The starting design was a 119-residue nanobody (VHH) that lay along a largely helical surface of its target, the COX assembly mitochondrial protein from Saccharomycetales. All structures and outcomes described here were computational predictions, untested by experiment.

Target sequence: MSYRKEYDGVDLPTNPNMPVWVLTPKEEQVIFERWRAKTFARCDSLIKAYVECSNSYENPIDAMKKCEEANQRSLGCVAKYQTMEYLDQERDILIAEKKVKQKAYREKLKQAQAAKEV

Starting design: EVKLVESGGGLVQPGGSLRLSCAASGFISGLLITGWYRQTPGKQRDLVADIFLGDGTNYGDSVKGRFTISRDNTKNTVYLQMNSLKPEDTAVYYCARYLYLSGRRITYWGQGTQVTVSS

The two are predicted to dock like this:
Amino acid sequence: MSYRKEYDGVDLPTNPNMPVWVLTPKEEQVIFERWRAKTFARCDSLIKAYVECSNSYENPIDAMKKCEEANQRSLGCVAKYQTMEYLDQERDILIAEKKVKQKAYREKLKQAQAAKEV
Amino acid sequence: EVKLVESGGGLVQPGGSLRLSCAASGFISGLLITGWYRQTPGKQRDLVADIFLGDGTNYGDSVKGRFTISRDNTKNTVYLQMNSLKPEDTAVYYCARYLYLSGRRITYWGQGTQVTVSS
């Protein structure tokens, strides 16, 4: 029973013998969310500049015209990082995290089995 | 002020099709990720599909191959084409648009449109 509670917080497949590259739908969603969040983080200064430019004009039509260069710089930056190469990097990071968690899970099983033998 | 207006919901028989539209007023930037979420009573909103920059589409497992998300940048509108509808697809469908700024997720939600799949 204690082993099953130890699983509740671990982001792994249910079987530790499953290959780490076998991803659940939730894990794929984490990869996508990280990919998008990191894209915005890499472009944060440009996006801030666009938002600040836009907010400095009361008339939205003026903001659009006056801030078009800042908008295009932001979109250019986002397009640079919103690529399959960066998505694959996030996949590799998650797989590495799964390897670490899989090792920790196996260690907890060893400890729990040793406790039963005492 | 940002306003999202969903349309295209309704009652349809199993196997039928619907096309949902999400039009944004006051939004002009392509920086926002736009998506569709659905909710049944007593449950959390689940991702159906989202799209970023036209090429970055993502689908929930239960709708892959049946639903298609697309964007018309000239109309600032995102569409969800729903084919081969099943009773399990019955839900309120919400349009959402979001971005990340300084490590925070900022999300704008629509009011929702009902989709009912029943014979």

Residues were numbered sequentially along each chain, without an antibody numbering scheme. Binder Ile33, Phe52, Leu99 and Tyr100, drawn from all three CDR loops, gathered around target Phe40. Nearby, target Arg36 formed a salt bridge with binder Asp50 and hydrogen bonds with binder Tyr98 and the Gly56 backbone. Each design was made by editing the best binder so far, termed the parent, and was compared with it.

## Design 1: positions 31 and 52

After the edits Leu31 to Phe and Phe52 to Glu, the binder was predicted to bind far more loosely. In the parent, Leu31 of CDR1 nestled among target Ile47, Tyr50, Ser74 and Leu75, while Phe52 of CDR2 met target Phe40, Val78 and Gln82. The variant could not be placed reliably. Crowding at position 31 or a charge against nonpolar surface at 52 could have been responsible, but the effects were not separated.

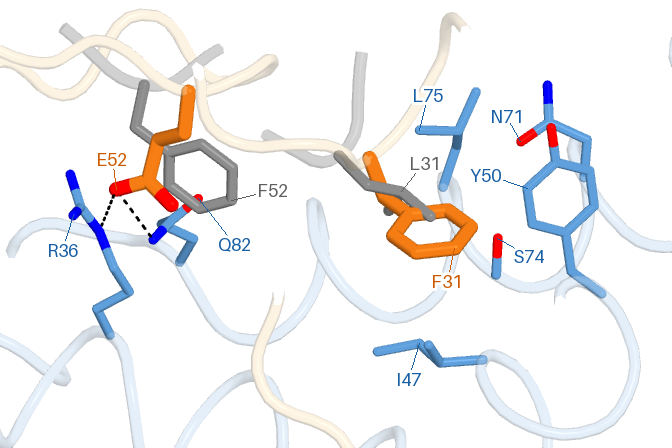
Leu31 to Phe and Phe52 to Glu, with old side chains in gray, new ones in orange, and target residues including Ile47, Tyr50, Leu75 and Gln82 in blue. Dashes in these pictures mark polar contacts in a single prediction; the text counts only contacts that most of the models share.

## Design 2: position 50

Asp50 to Glu, applied to the parent, yielded a binder of about equal predicted affinity. The longer acid kept the salt bridge to target Arg36, suggesting that charge mattered more than reach. Elsewhere, binder Phe52 exchanged target Phe40 and Val78 for Trp35, and hydrogen bonds formed to target Asn71 and Gln82, without net benefit.

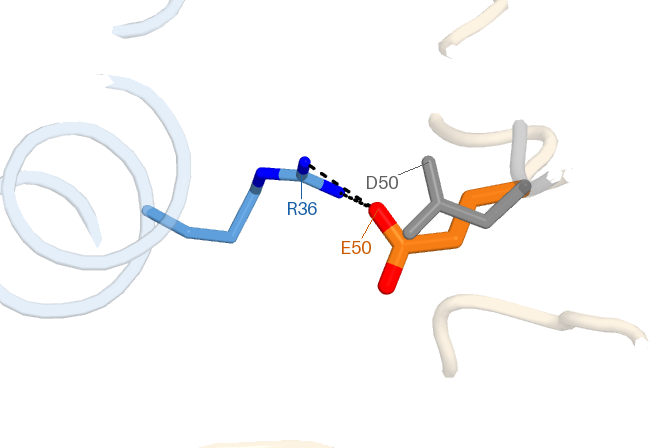
Asp50 to Glu beside target Arg36.

## Design 3: position 100

The binder was modified through Tyr100 to Lys, and its predicted affinity fell sharply. The CDR3 tyrosine had rested against target Arg36, Ala37 and Phe40, whereas the variant had no dependable binding mode. Lysine removed the ring and would have brought a positive charge near the target arginine, both plausible penalties.

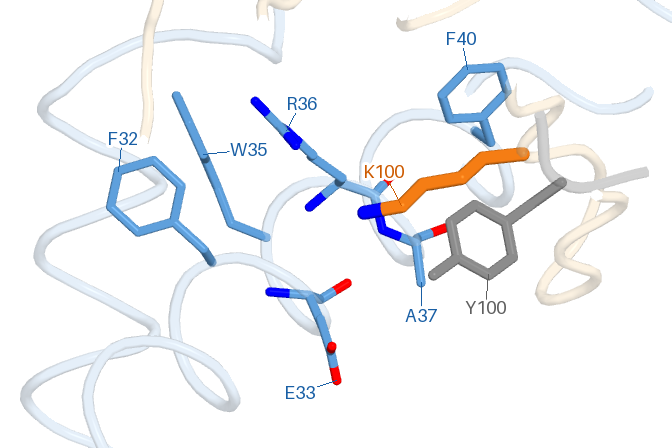
Tyr100 to Lys, overlaid on the parent's pose, with target residues including Arg36, Ala37 and Phe40.

## Design 4: position 30

After Gly30 to Ile, the binder was expected to bind much as before. Glycine had only grazed target Leu75, and isoleucine made fuller contact with it. However, neighbouring binder Leu31 lost its hold on target Ile47 and Tyr50, so the gain and loss within CDR1 may have cancelled.

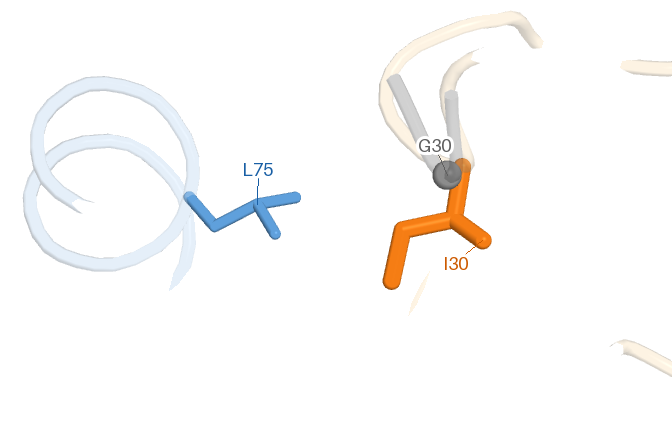
Gly30 to Ile beside target Leu75.

## Design 5: position 99

Leu99 to Lys, applied to the parent, yielded a far looser binder in the prediction. Leucine had leaned on target Phe40, and with lysine no reliable arrangement of the complex emerged. The likely difficulty was the cost of drawing a charged group out of water onto a hydrophobic surface.

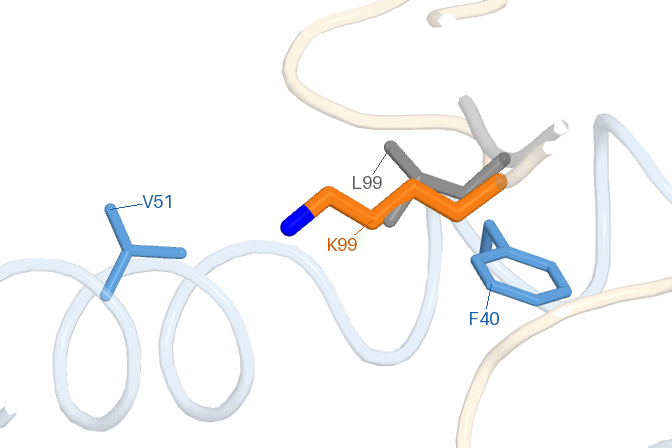
Leu99 to Lys with target Phe40 and Val51.

## Design 6: position 30

The binder was altered through Gly30 to Pro, and its computed affinity held steady. Proline brushed target Asn71 and Leu75, adding little to glycine's marginal contact with the latter. Since glycine, isoleucine and proline fared alike despite their differences in size and flexibility, this position appeared permissive.

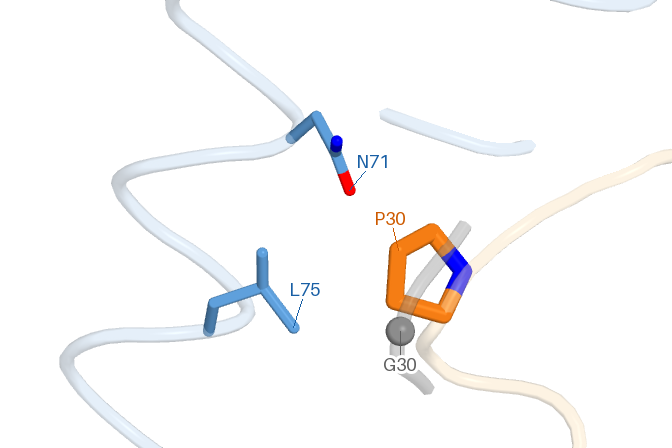
Gly30 to Pro with target Asn71 and Leu75.

## Design 7: position 98

After Tyr98 to Asp, the binder was predicted to bind more loosely. Tyrosine had hydrogen-bonded to target Arg36, and the variant's placement was uncertain. Although aspartate can pair with arginine, it is much shorter than tyrosine and may have been unable to reach it from this part of CDR3.

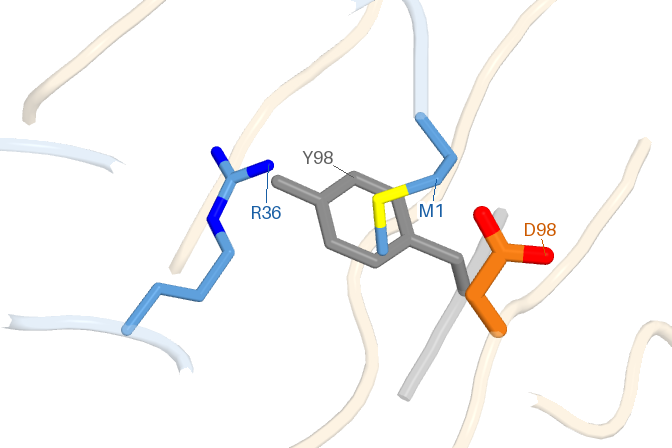
Tyr98 to Asp with target Met1 and Arg36.

## Design 8: position 99

Leu99 to Tyr, applied to the parent, yielded a binder predicted to be tighter. Where leucine had met only target Phe40, tyrosine also reached Ile47 and Val51 farther along the target, and the binder shifted its pose. The larger ring probably covered more of this hydrophobic strip, consistent with the poor result for lysine. This design replaced the starting design as the parent.

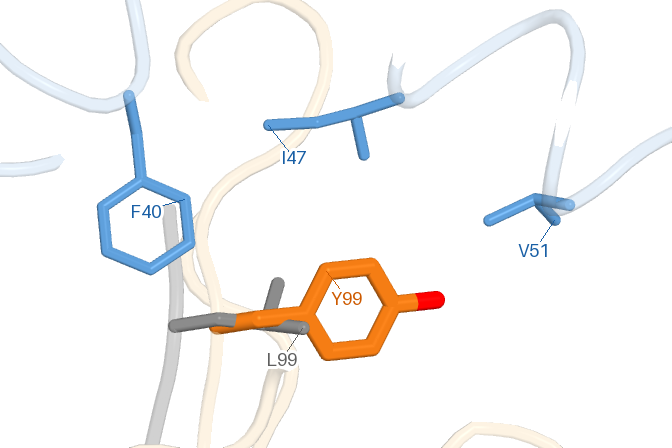
Leu99 to Tyr with target Phe40, Ile47 and Val51.

## Design 9: positions 33 and 105

The binder was modified through Ile33 to Val and Arg105 to Pro, and its predicted affinity fell. Valine retained isoleucine's contacts with target Arg36 and Phe40. Binder Arg105 had only skimmed target Glu6, and proline found no lasting partner, while binder Tyr37 and Trp109 newly met target Met1. Less snug packing at 33 or a constrained CDR3 backbone might have caused the decline, but neither edit was tested alone.

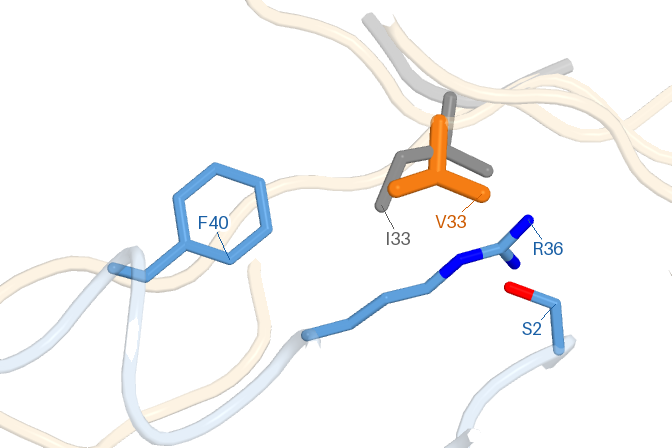
Ile33 to Val with target Ser2, Arg36 and Phe40.

## Design 10: position 99

After Tyr99 to Ala, the binder was expected to bind far more loosely. Alanine still touched target Phe40 but fell short of Ile47 and Val51. Together with the leucine and lysine variants, this suggested that the position called for a large, uncharged side chain able to extend along the target helix.

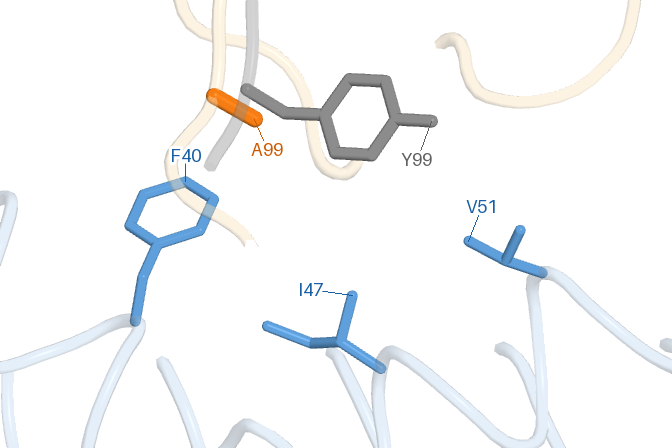
Tyr99 to Ala with target Phe40, Ile47 and Val51.

## Design 11: position 103

Gly103 to Tyr yielded a binder modelled as roughly equivalent to the parent. A hydrogen bond between the glycine backbone and that of target Tyr3 gave way to contact with target Ala41. Binder Arg105 also came near the similarly charged target Arg4. The added packing may merely have offset the lost bond and this repulsion.

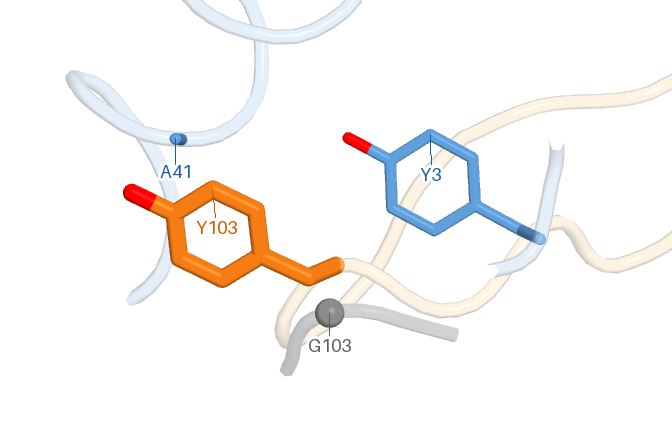
Gly103 to Tyr with target Tyr3 and Ala41.

## Design 12: position 101

The binder was altered through Leu101 to Val, and its computed affinity fell. Leucine had spanned target Ile47, Lys48 and Val51, of which valine kept only the lysine. Binder Ser102 also switched its hydrogen bond from target Asp44 to Lys48. The shorter side chain apparently could not reach the hydrophobic part of the site.

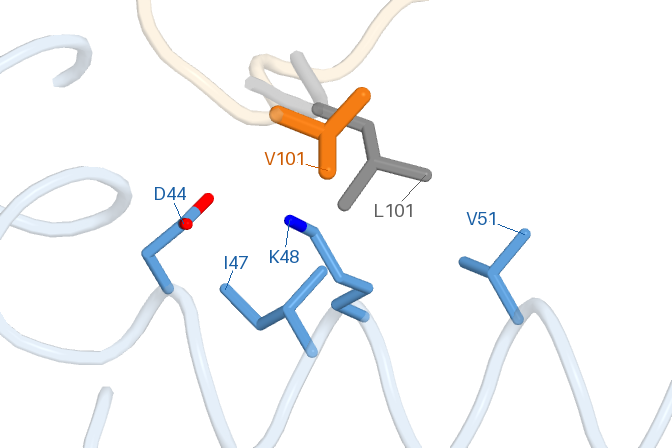
Leu101 to Val with target Asp44, Ile47, Lys48 and Val51.

## Design 13: positions 33 and 105

After Ile33 to Tyr and Arg105 to Trp, the binder was predicted to bind more loosely. Tyrosine preserved the packing against target Arg36 and Phe40 and added hydrogen bonds to target Arg36 and Gln82. Tryptophan replaced a glancing contact with target Glu6 by lying against target Arg4, Arg36 and Ala37. The binder's Gly56 backbone lost its bond to target Arg36, but the contacts, mostly gains, did not readily explain the result, and neither edit could be singled out.

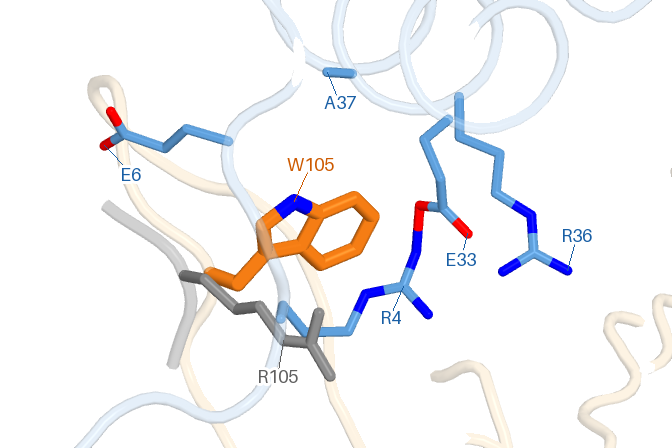
Arg105 to Trp with target Arg4, Glu6, Glu33, Arg36 and Ala37.

## Design 14: position 100

Tyr100 to Phe, applied to the parent, yielded a binder of similar predicted affinity. Phenylalanine gave up contact with target Tyr3 but stayed against target Ala37 and Phe40. Set beside the large loss with lysine, this implied that the ring did the useful work and the hydroxyl was dispensable.

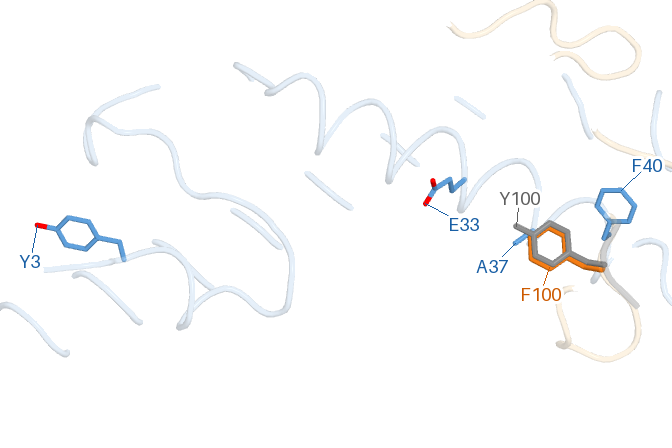
Tyr100 to Phe with target Tyr3, Glu33, Ala37 and Phe40.

## Design 15: position 27

The binder was modified through Phe27 to Tyr, and its predicted affinity held steady. This CDR1 ring left target Tyr50 and Ser54 to lie against target Met64 and hydrogen-bond to Asn71. The added hydroxyl seemed to favor a different resting place of about equal worth.

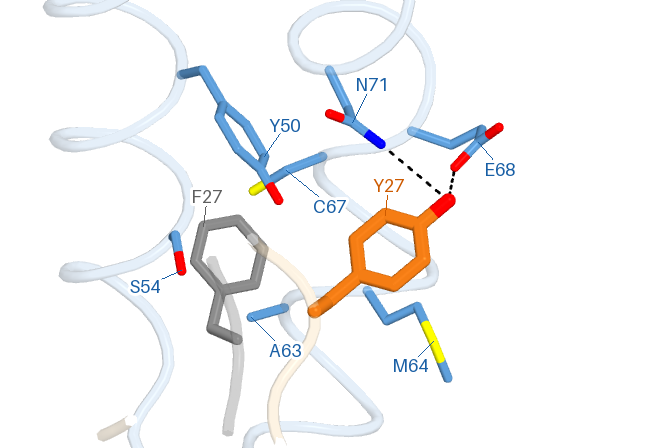
Phe27 to Tyr with target residues including Tyr50, Ser54, Met64 and Asn71.

## Design 16: position 27

After Phe27 to Gln, the binder was expected to bind more tightly. In place of the ring's contacts with target Tyr50 and Ser54, glutamine fitted against target Ser54, Pro60 and Ala63 and hydrogen-bonded to the backbone of target loop residues Tyr57 and Glu58. Binder Ile28 also gained contact with target Val51, and the binder's Ser29 backbone bonded to target Tyr50. Loops often leave backbone groups unpaired, and a flexible amide probably suited these better than either aromatic ring. This design became the parent.

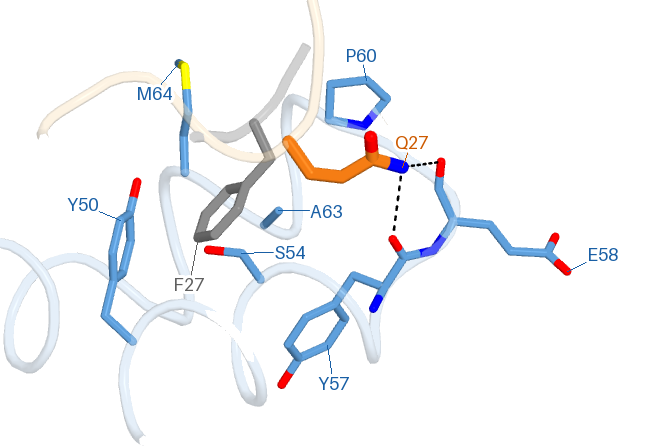
Phe27 to Gln with target residues including Ser54, Tyr57, Glu58, Pro60 and Ala63.

## Design 17: position 56

Gly56 to Trp yielded a binder computed to be on a par with the parent. The glycine's backbone bond to target Arg36 was replaced by packing against target Trp35, Gln82 and Met84. Meanwhile, binder Gln27 lost its contacts with target Ser54, Tyr57 and Glu58, so the bulky ring may have gained surface for CDR2 at the expense of CDR1.

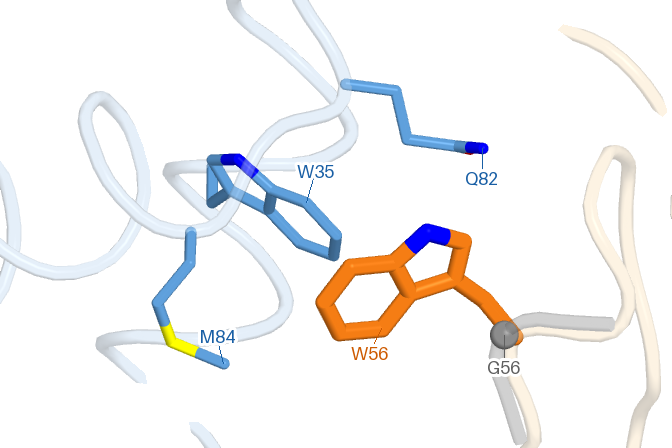
Gly56 to Trp with target Trp35, Gln82 and Met84.

## Design 18: positions 34 and 56

The binder was altered through Thr34 to Ser and Gly56 to Ile, and its predicted affinity rose. Neither residue at 34 engaged the target consistently, while isoleucine traded glycine's bond to target Arg36 for contact with target Phe32 and Gln82. Binder Leu53 also met target Ala79, and binder Asn58 hydrogen-bonded to target Gln29. Isoleucine may have added packing without the disturbance seen with tryptophan, although an indirect contribution from serine could not be excluded. Both edits were carried forward.

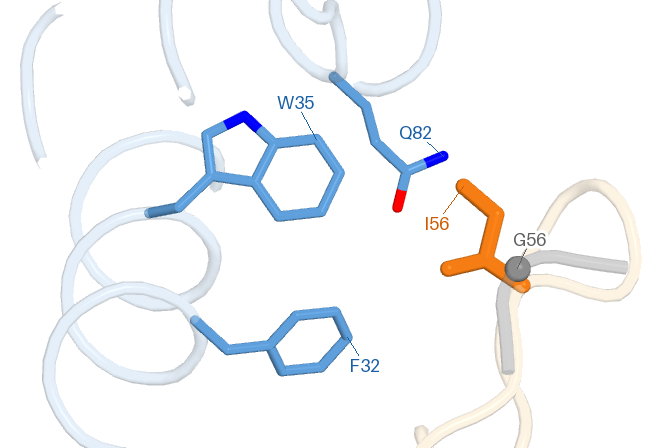
Gly56 to Ile with target Phe32, Trp35 and Gln82.

## Design 19: position 101

After Leu101 to Tyr, the binder was predicted to bind far more loosely. Tyrosine kept target Lys48 and Val51 but lost Ile47, and a hydrogen bond gained between binder Ser102 and target Lys48 did not compensate. Both the smaller valine and the larger tyrosine had thus lost target Ile47, suggesting that leucine's shape mattered here.

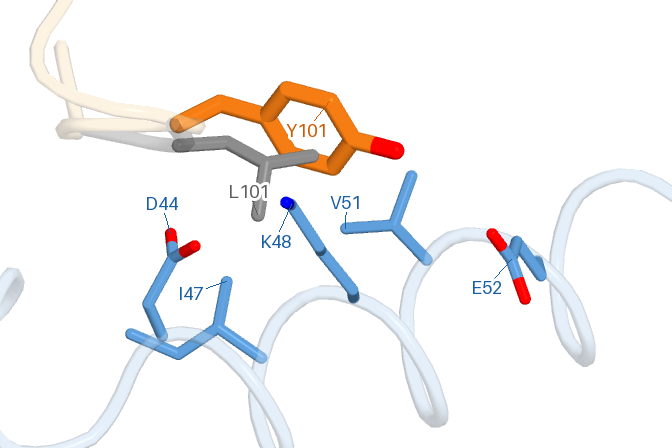
Leu101 to Tyr with target Asp44, Ile47, Lys48, Val51 and Glu52.

## The final design and the target's preferences

Design 18 ranked highest, with predicted binding far better than that of the starting design. It carried Phe27 to Gln, Thr34 to Ser, Gly56 to Ile and Leu99 to Tyr.

Final design: EVKLVESGGGLVQPGGSLRLSCAASGQISGLLISGWYRQTPGKQRDLVADIFLGDITNYGDSVKGRFTISRDNTKNTVYLQMNSLKPEDTAVYYCARYYYLSGRRITYWGQGTQVTVSS

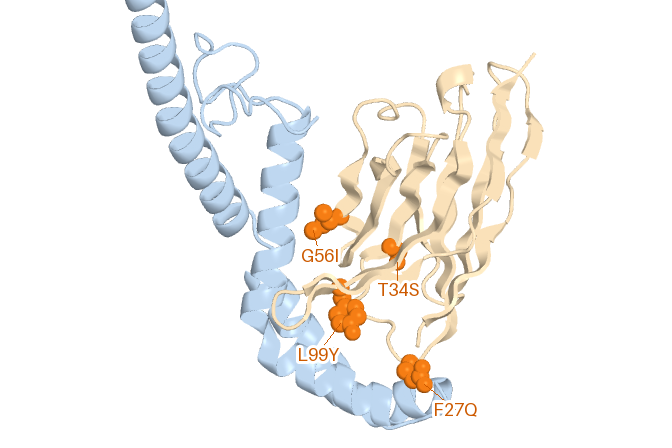
The whole final complex, with the target in pale blue, the binder in pale orange and side chains that differ from the starting design as orange spheres.

The predictions favored a binder whose CDR3 covered the hydrophobic strip of target Phe40, Ile47 and Val51, using tyrosine at 99, an aromatic ring at 100 and leucine at 101. Binder Leu31, Ile33 and Phe52 completed the nonpolar surroundings of target Phe40, although they were edited only in pairs of changes and their individual importance remained uncertain. Target Arg36 was well served by an acid of either length at binder position 50 and by tyrosine at 98. Toward the ends of the interface, the preferred binder had glutamine at 27 to bond with the target's loop backbone, and isoleucine at 56, tested together with serine at 34, against target Phe32 and Gln82.

Extra bulk at binder positions 30 and 103 brought no predicted advantage. The predictions argued against lysine at 99 or 100, alanine at 99, aspartate at 98, and valine or tyrosine at 101, as well as the paired edits tried at 31 and 52 and at 33 and 105. Overall, they favored uncharged, closely fitting side chains over the hydrophobic strip, with polar groups placed where a target partner lay within reach.